Editing a nanobody against a NusG-like protein

The target is a NusG-like N-terminal domain-containing protein from Peptostreptococcaceae, or possibly one domain of it: MFVLKVVPGTEMVTKKLIEDKGYKALCPRKIKTLRRKYRYTEVEKVIFTGYLFLDIELISDKDYYKIKGIVNVIGFLDSKHNLDDVDIKYIKLLNNNDKAIDKILVSFDEKRKAIVYNLDTSKSNNYLNTRNVLRVNARDQTITFSFKIDNLDKNVTFNYEEI

The starting binder is a nanobody of 123 residues: QVQLVESGGGLVQAGGSLRLSCTASGRTFSIRRVAWFRQAPGKERDRVSAIVPENGITWYHDSVKGRFTISRDNAKNTVYLQMNSLKPEDTAVYYCAARLKSRGPRSNEYHYWGQGTQVTVSS

Predicted complex (target, then binder):
């Protein structure tokens, strides 16, 4: 799996263009709740703005230049560095079977520490780890994680819901 | 609108087992969470277990962990509570409850409740 740098704001359009060429690209997304004057609305947000993840084990020079030539593709990150298995697992977990992540399921222990539940129902994957929690906002019901995936260090805020 | 019907309560000796059933009807596609609550006389209603119908993720109160198992049959719109190694302290009215999908911040309130089923565990 490789990291593609793309023009920010074009991630989903660029994902479609890559897929039309016969490749698989992942674009992890979340639902963000917006407070408006009299209601809440939900919008889909890209988790890693300006990045896509090319789901291929090996890349030929032909594939490299073909993908690099696609509209909005800036290039490959780190000279075609392949992600390790741990990072691939995190990206696939956050990709959530091509569905935006709506709410993180949590509970709070007696020390008010958040216990994070599994996001993927297909198998027991518990990769959203309680130790990566930076903060919880109970008013907005949001939880912020620190993600360290290769060179993509990012704090990500999700909606949460108590189990 | 959702309707919940519990069954499977009764009298059992300590160490015995019961299986509770909760069948949902109406707008069941909107159910986000199903939970079992219990209430003993003179006590507050406590949550015993919960399940997410969409993905099967479960939660258990520490007092029942390892003894109770919540499960689902989405084809029958039914949630089960298998109660093993029952203790006199498990004596209560057991309620099935459902929480619907919602936008924005929400309380942990359950919108729909069953009638309750009595579970009595004798010494």
């Amino acid at each position: 799996m490789f990291v593609l740098k793309v023009v920010p704001g074009t991630e989903m359009v660029t994902k479609k263009l890559i897929e039309d060429k016969g490749y698989k690209a992942l674009c992890p997304r979340k639902i963000k709740t917006l407070r408006r004057k009299y209601r809440y609305t939900e919008v889909e947000k890209v988790i890693f703005t300006g990045y896509l993840f090319l789901d291929i084990e090996l890349i030929s020079d032909k594939d490299y230049y073909k993908i690099k030539g696609i509209v909005n593709v800036i290039g490959f990150l780190d000279s075609k560095h392949n992600l390790d298995d741990v990072d691939i697992k995190y990206i696939k977990l956050l990709n959530n079977n091509d569905k935006a992540i709506d709410k993180i399921l949590v509970s709070f222990d007696e020390k008010r520490k958040a216990i994070v539940y599994n996001l993927d129902t297909s198998k027991s994957n518990n990769y959203l780890n309680t130790r990566n929690v930076l903060r919880v906002n109970a008013r907005d019901q949001t939880i912020t994680f620190s993600f360290k995936i290769d060179n993509l260090d990012k704090n990500v805020t999700f909606n949460y819901e108590e189990i | 609108q959702v309707q919940l019907v519990e069954s499977g309560g009764g009298l059992v000796q300590a160490g015995g087992s019961l299986r509770l059933s909760c069948t949902a009807s109406g707008r069941t596609f909107s159910i986000r969470r199903v939970a079992w609550f219990r209430q003993a006389p003179g006590k507050e209603r406590d949550r015993v277990s919960a399940i997410v119908p969409e993905n099967g993720i479960t939660w258990y109160h520490d007092s029942v962990k390892g003894r109770f198992t919540i499960s689902r049959d989405n084809a029958k719109n039914t949630v089960y509570l298998q109660m093993n190694s029952l203790k006199p302290e498990d004596t209560a009215v057991y309620y099935c409850a459902a929480r619907l999908k919602s936008r924005g911040p929400r309380s942990n309130e359950y919108h729909y409740w069953g009638q309750g089923t009595q579970v009595t565990v004798s010494s």

The site centres on the target's C-terminal residues, Glu161, Glu162 and Ile163, with a hydrophobic patch at Leu105 and Tyr117. The nanobody's CDR3 loop also reaches a more polar target surface that includes Tyr40, Glu42, Lys103, Asp140 and Gln141. Numbering is sequential along each chain and follows no antibody scheme. Every complex here is a computed model, and every outcome a prediction drawn from it.

Round 1. What happens when the binder's CDR3 takes the edit Arg106 to His?

Result: The design ranks higher than the start. The arginine's backbone hydrogen-bonds to target Gln141, whereas the histidine only grazes target Tyr40 and Gln141, and binder Arg103 leaves target Glu42. These contacts do not explain the gain. His106 is carried forward.

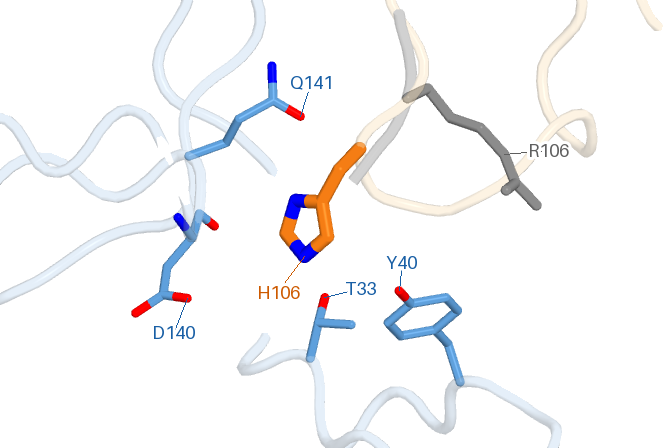
Arg106 to His beside target Tyr40 and Gln141, with the old side chain gray, the new one orange and target residues blue. Only one of the repeated predictions is pictured each time, with dashes for its possible hydrogen bonds; the text goes by what most predictions agree on, which may be fewer bonds.

Round 2. How do Arg33 to Ile in CDR1 and Pro105 to Lys in CDR3 fare together?

Result: The pair is predicted to strengthen binding, and both edits stay. Binder position 33 gives up a salt bridge to target Glu161 and a hydrogen bond to the Glu162 backbone, but still rests against target Ile163, a natural partner for isoleucine. Lys105 trades the proline's contact with target Tyr40 for one with Gln141 and a hydrogen bond to the Arg139 backbone. Binder His106 also gains contacts along target Tyr160 to Glu162. Neither edit can be credited alone.

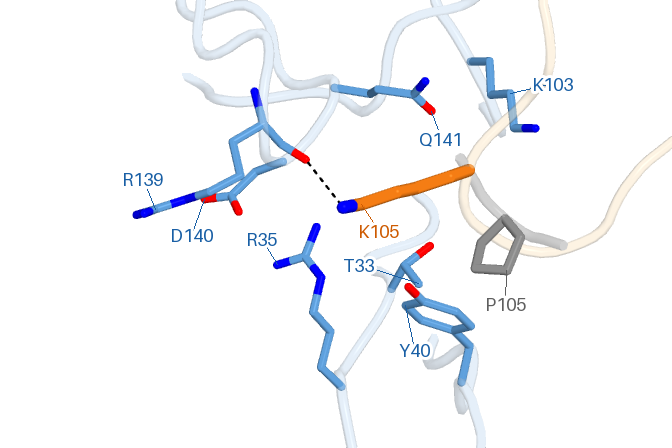
Pro105 to Lys among target residues including Tyr40, Arg139 and Gln141.

Round 3. What follows from Ile57 to Leu in CDR2 with Ser102 to Glu in CDR3?

Result: This variant ranks lower than the best design so far and is dropped. Leu57 keeps target Tyr117 but loses Leu105, while Glu102 retains the serine's backbone hydrogen bond to target Lys103. Leucine's different branching may fit the hydrophobic patch less well, though the added negative charge could also contribute.

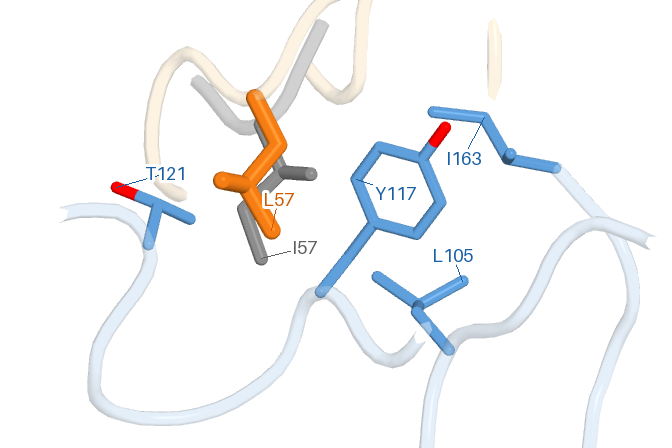
Ile57 to Leu near target Leu105, Tyr117, Thr121 and Ile163.

Round 4. What if the binder takes Arg32 to Asn, Ile33 to Val and Ile57 to Ala?

Result: The trio is predicted to weaken binding greatly and is discarded. Asn32 offers target Glu161 a hydrogen bond in place of a salt bridge, Val33 no longer holds target Ile163, and Ala57 loses target Leu105. Several CDR3 contacts also change. All three side chains are shorter, which probably loosens the fit, but their shares of the loss cannot be separated.

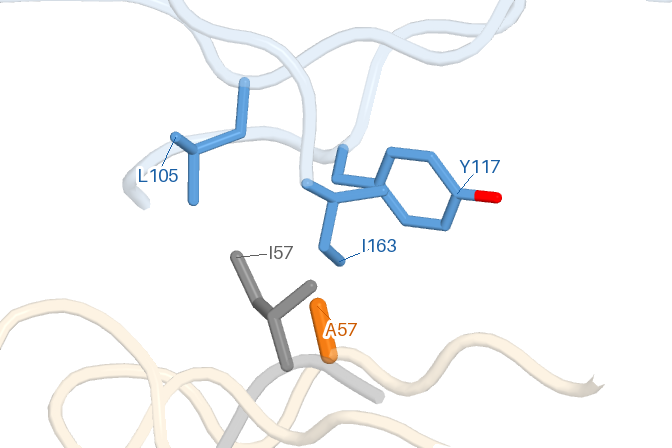
Ile57 to Ala with target Leu105, Tyr117 and Ile163.

Round 5. How does CDR3 respond to Gly104 to Glu and Lys105 to Gln?

Result: The ranking is about the same, and neither edit is kept. Glu104 loses the glycine's backbone hydrogen bond to target Lys103. Gln105 bonds to target Arg35 and the Asp140 backbone instead of the Arg139 backbone. Binder Arg103 gains a salt bridge to target Asp102 while binder His106 sheds contacts, so gains and losses may cancel.

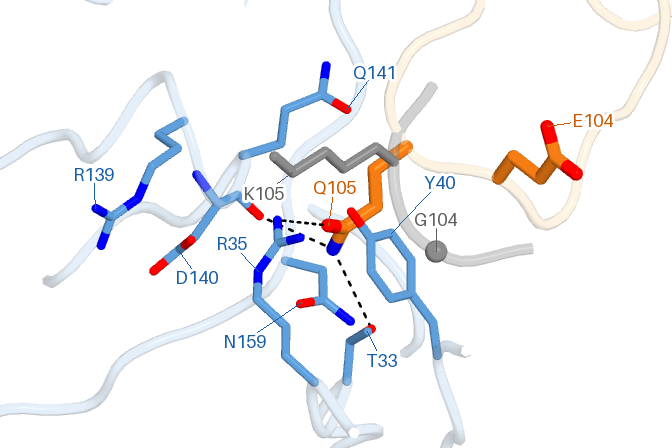
Lys105 to Gln and Gly104 to Glu near target Arg35, Arg139, Asp140 and Gln141.

Round 6. What does His111 to Asn do in CDR3?

Result: Predicted binding is essentially unchanged, so His111 stays. Neither side chain makes lasting contact with the target, which likely explains the indifference.

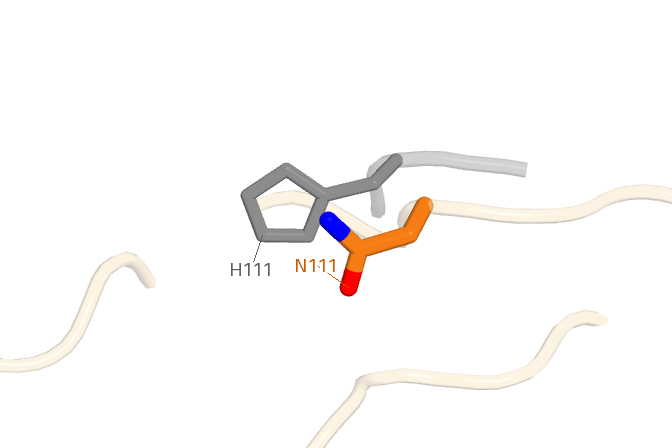
His111 to Asn, with no target residue close enough to draw.

Round 7. Where does Thr58 to Arg in CDR2 leave the design?

Result: It ranks about level with the best design so far, which stands. Both residues merely brush target Tyr117 and Ile163, and the added positive charge finds no partner on the target.

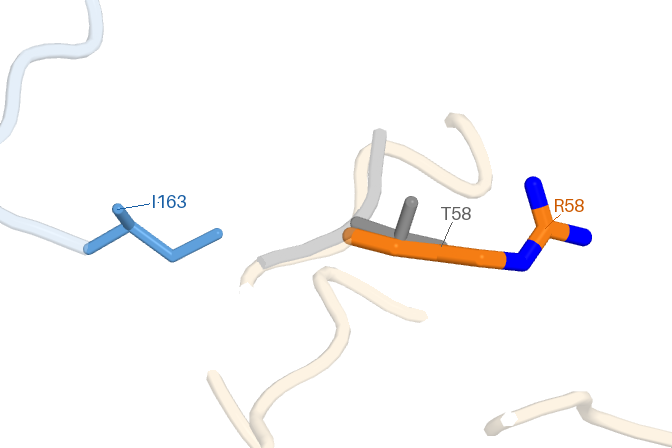
Thr58 to Arg beside target Ile163.

Round 8. What comes of Gly104 to Met in CDR3?

Result: The edit is expected neither to help nor to hurt, and the design keeps its glycine. Methionine lies against target Tyr40, but the backbone hydrogen bond to target Lys103 goes, as do several contacts of binder His106. The new hydrophobic contact may just offset those losses.

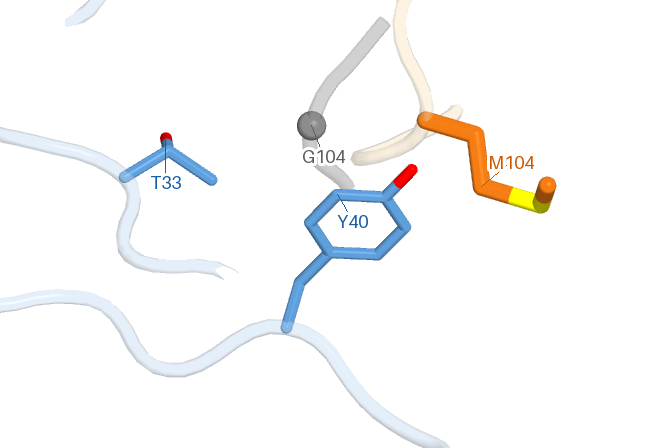
Gly104 to Met with target Thr33 and Tyr40.

Round 9. How does Asn108 to Glu in CDR3 compare?

Result: The two designs rank about equally, so the best design so far is unchanged. Asparagine touches and hydrogen-bonds to target Glu162, whereas glutamate puts a negative charge beside that acid. This looks unfavorable, and the contacts do not explain why it is tolerated.

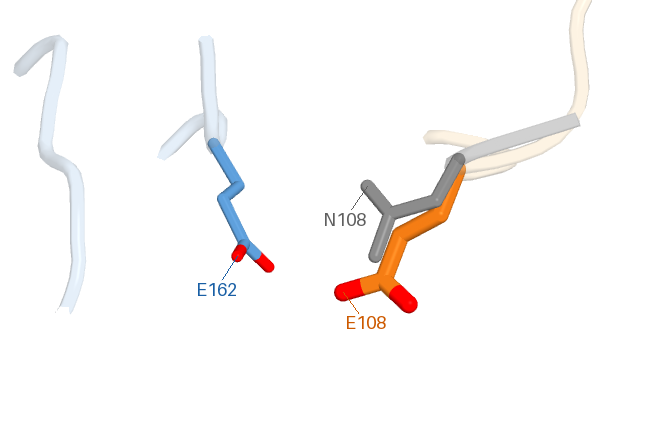
Asn108 to Glu next to target Glu162.

Round 10. What is the effect of Arg32 to Lys in CDR1?

Result: Predicted binding holds steady, and Arg32 is retained. Lysine still lies against target Glu161 but lacks the salt bridge, while binder Ser102 gains a hydrogen bond to target Lys103. That bridge seems dispensable, at least when a long, positive side chain remains.

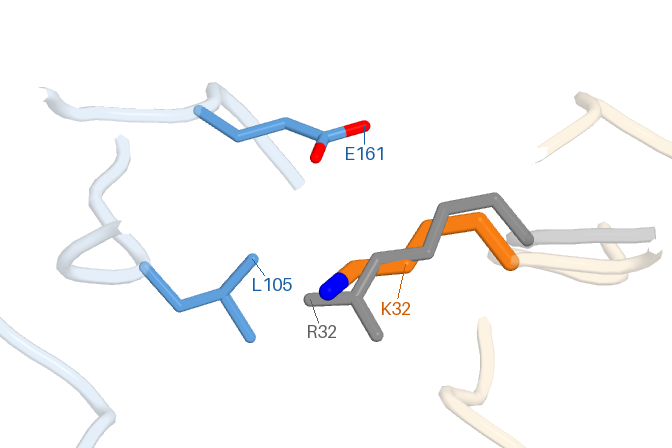
Arg32 to Lys near target Leu105 and Glu161.

Round 11. What happens with Asn55 to Arg in CDR2?

Result: The ranking hardly moves, and the edit is set aside. Asn55 has no stable contact in the best design so far. Arginine reaches target Thr121 and hydrogen-bonds to the backbone of target Leu119, but the cost of ordering a long, flexible side chain may absorb the benefit.

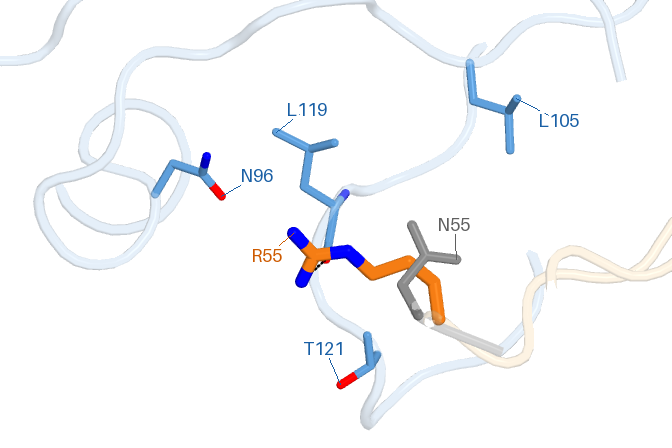
Asn55 to Arg with target Asn96, Leu105, Leu119 and Thr121.

Round 12. How does the design fare with Arg99 to Asn in CDR3?

Result: The edit is predicted to diminish binding sharply and is rejected. Arg99 forms a salt bridge with target Glu161 and a hydrogen bond to the Glu162 backbone, and asparagine makes neither. The binder shifts: its Arg32 leaves target Glu161, its Val52 leaves target Ile163, and its Arg103 moves onto target Glu161 and Leu105. Since one edit does all this, Arg99 appears to anchor the binder on the target's acidic end.

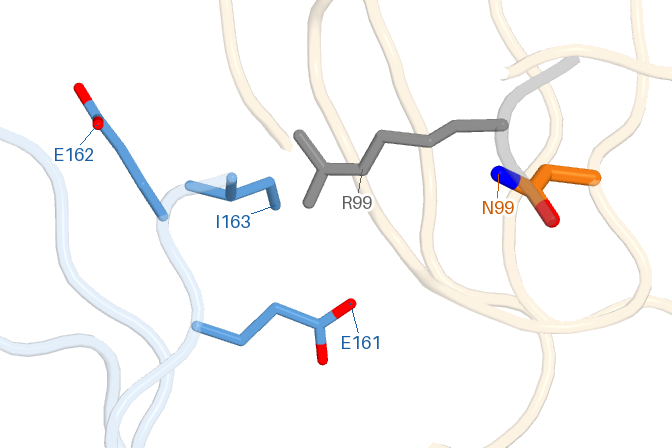
Arg99 to Asn beside target Glu161, Glu162 and Ile163.

Round 13. What do Thr58 to Arg, Gly104 to Met and Asn108 to Glu do in one binder?

Result: The combination is superior by the score, and all three edits are carried forward. Arg58 still only skims the target, and Met104 grazes target Tyr40 without the glycine's bond to target Lys103. Glu108 remains near target Glu162 but now hydrogen-bonds to target Gln141. Binder Arg103 gains a salt bridge to target Asp102, though it also nears the like charge of target Lys103. Binder Lys105 gives up earlier contacts at target Arg139 and Gln141 and settles against Thr33. Each edit is neutral alone, so the gain may come from a joint rearrangement of CDR3.

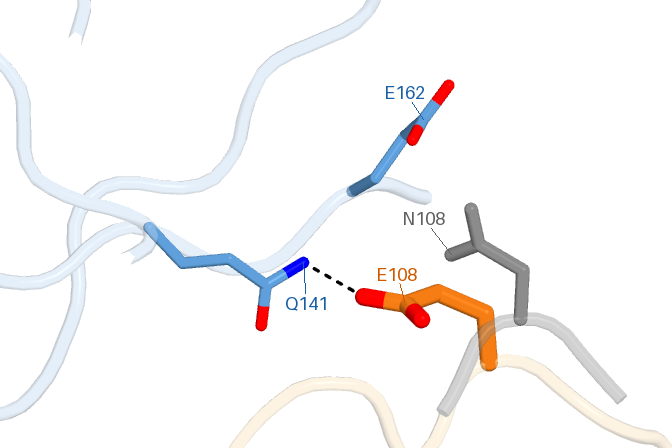
Asn108 to Glu with target Gln141 and Glu162.

Round 14. What follows from Gly56 to Pro in CDR2 with Arg99 to Leu and Ser102 to Lys in CDR3?

Result: The variant ranks far lower and is dropped. It cannot be placed reliably on the target, so its contacts are unknown. Leucine cannot reproduce the arginine's hydrogen bond to the backbone of target Glu162, and round 12 makes that edit a likely cause. The stiffer Pro56, or a lysine placed near target Lys103, could add to the loss.

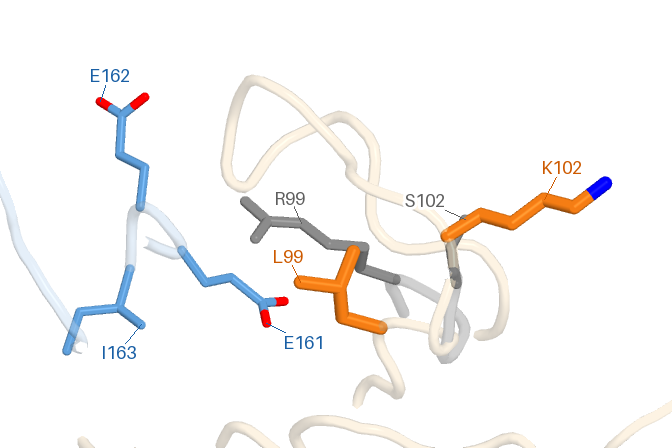
Arg99 to Leu and Ser102 to Lys, shown with target Glu161, Glu162 and Ile163.

Round 15. What does Ser102 to Asp do in CDR3?

Result: It is expected to hurt binding badly, so the serine stays. The backbone hydrogen bond to target Lys103 disappears, and the aspartate finds no lasting partner. An acid might seem suited to that lysine, but the target's own Asp102 adjoins it, so repulsion or a changed loop shape may be responsible. Glutamate keeps the bond in round 3, which suggests that charge is not the whole story.

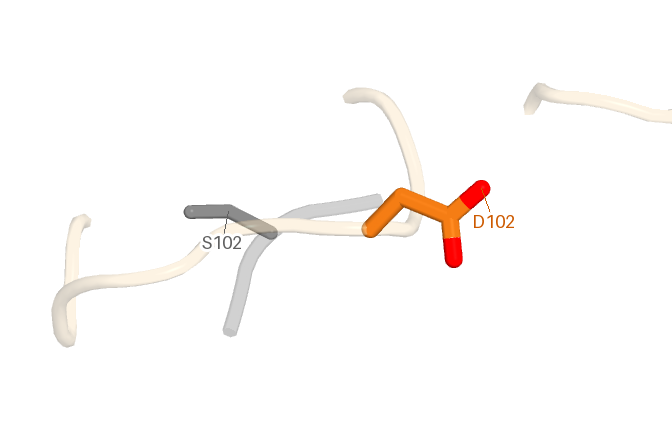
Ser102 to Asp, with no target residue near enough to be shown.

Round 16. How does Ala50 to Asp in CDR2 turn out?

Result: This design is far inferior by the score, and Ala50 remains. Alanine lightly touches target Ile163, while the variant has no dependable modelled position. Aspartate probably forces a larger, charged group into the hydrophobic surroundings of that isoleucine.

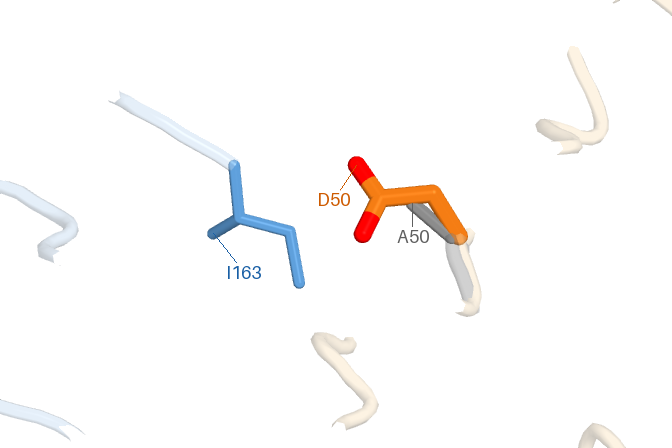
Ala50 to Asp near target Ile163, with the variant laid onto the earlier design's pose.

Round 17. What if the binder takes Arg32 to Glu, Trp59 to Leu and His106 to Asn, one in each CDR?

Result: Binding is predicted to weaken greatly, and none of the edits is kept. No trustworthy complex emerges, so only the old contacts offer clues. Glu32 reverses the charge facing target Glu161, Leu59 removes a broad ring from target Ile163, and Asn106 replaces a residue that engages target Arg139 and Gln141. Any of these could contribute.

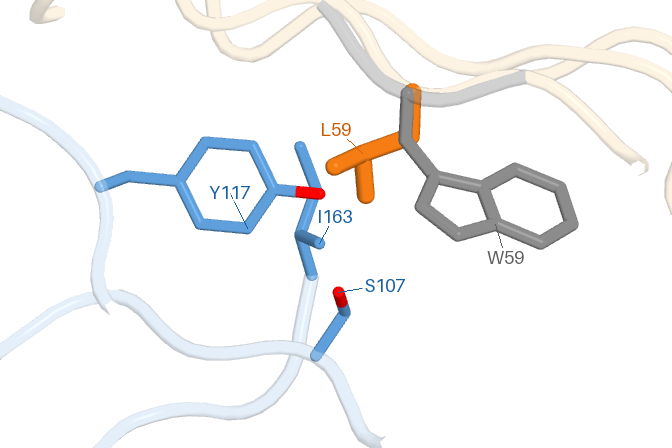
Trp59 to Leu near target Ser107, Tyr117 and Ile163, with the variant overlaid on the earlier design's pose.

Round 18. What comes of Arg103 to Asn and Lys105 to Asn in CDR3?

Result: The pair ranks much lower and is discarded. Asn103 loses the arginine's salt bridges to target Glu42 and Asp102. Asn105 still holds target Gln141 but loses Thr33, Asp140 and Asn159. Binder His106 also releases target Arg139, and binder Glu108 its bond to target Gln141. Short, neutral side chains seem to lack the reach and charge this surface favors, though neither edit is tested alone.

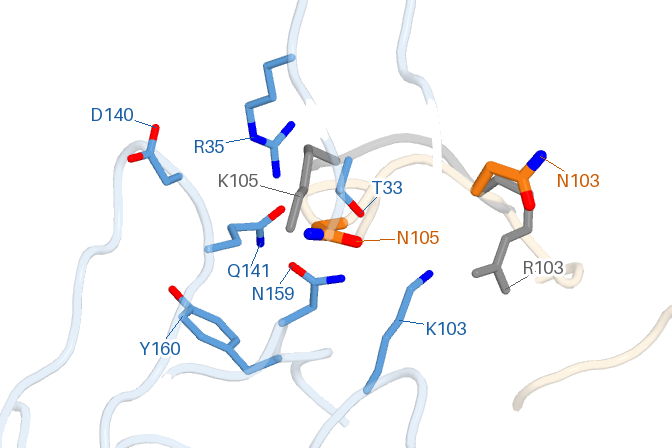
Lys105 to Asn and Arg103 to Asn near target Thr33, Asp140, Gln141 and Asn159.

The best design overall comes from round 13. It carries Arg33 to Ile, Thr58 to Arg, Gly104 to Met, Pro105 to Lys, Arg106 to His and Asn108 to Glu. It ranks far higher than the start, and its interface is modelled with confidence.

Its sequence is: QVQLVESGGGLVQAGGSLRLSCTASGRTFSIRIVAWFRQAPGKERDRVSAIVPENGIRWYHDSVKGRFTISRDNAKNTVYLQMNSLKPEDTAVYYCAARLKSRMKHSEEYHYWGQGTQVTVSS

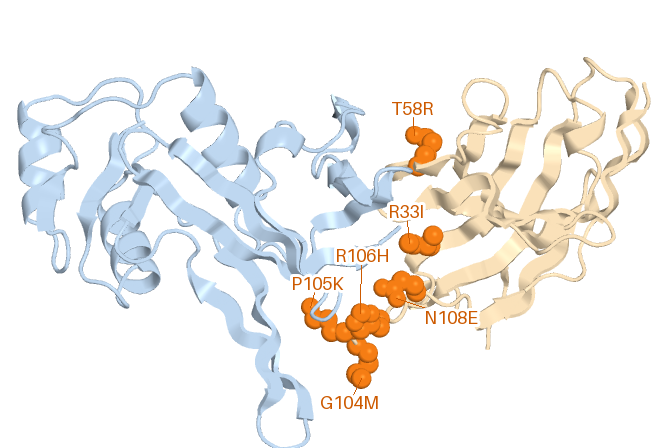
The whole final complex, with the target pale blue, the binder pale orange and the side chains that differ from the start as orange spheres.

The predictions favor a binder that grips the target's C-terminal end with both charge and hydrophobic contact. Binder Arg99, bonded to the backbone of target Glu162, is the clearest anchor, supported by arginine or lysine at position 32 facing target Glu161. Binder Ile33, Val52 and Trp59 surround target Ile163, with a small Ala50 alongside and framework Arg47 bonding to that target residue's backbone. Binder Ile57 spans target Leu105 and Tyr117, as neither leucine nor alanine does in the variants tried.

Along CDR3, the predictions favor serine at 102, long positive side chains at 103 and 105, and histidine over arginine at 106. Binder Arg58, Met104 and Glu108 are favored as a group, although none helps alone, and positions 55 and 111 tolerate the edits tried. The models argue against replacing the binder's Arg99, putting aspartate at 50 or 102, shortening 32, 33 and 57 together, changing Arg32, Trp59 and His106 at once, or stripping the charges from both 103 and 105.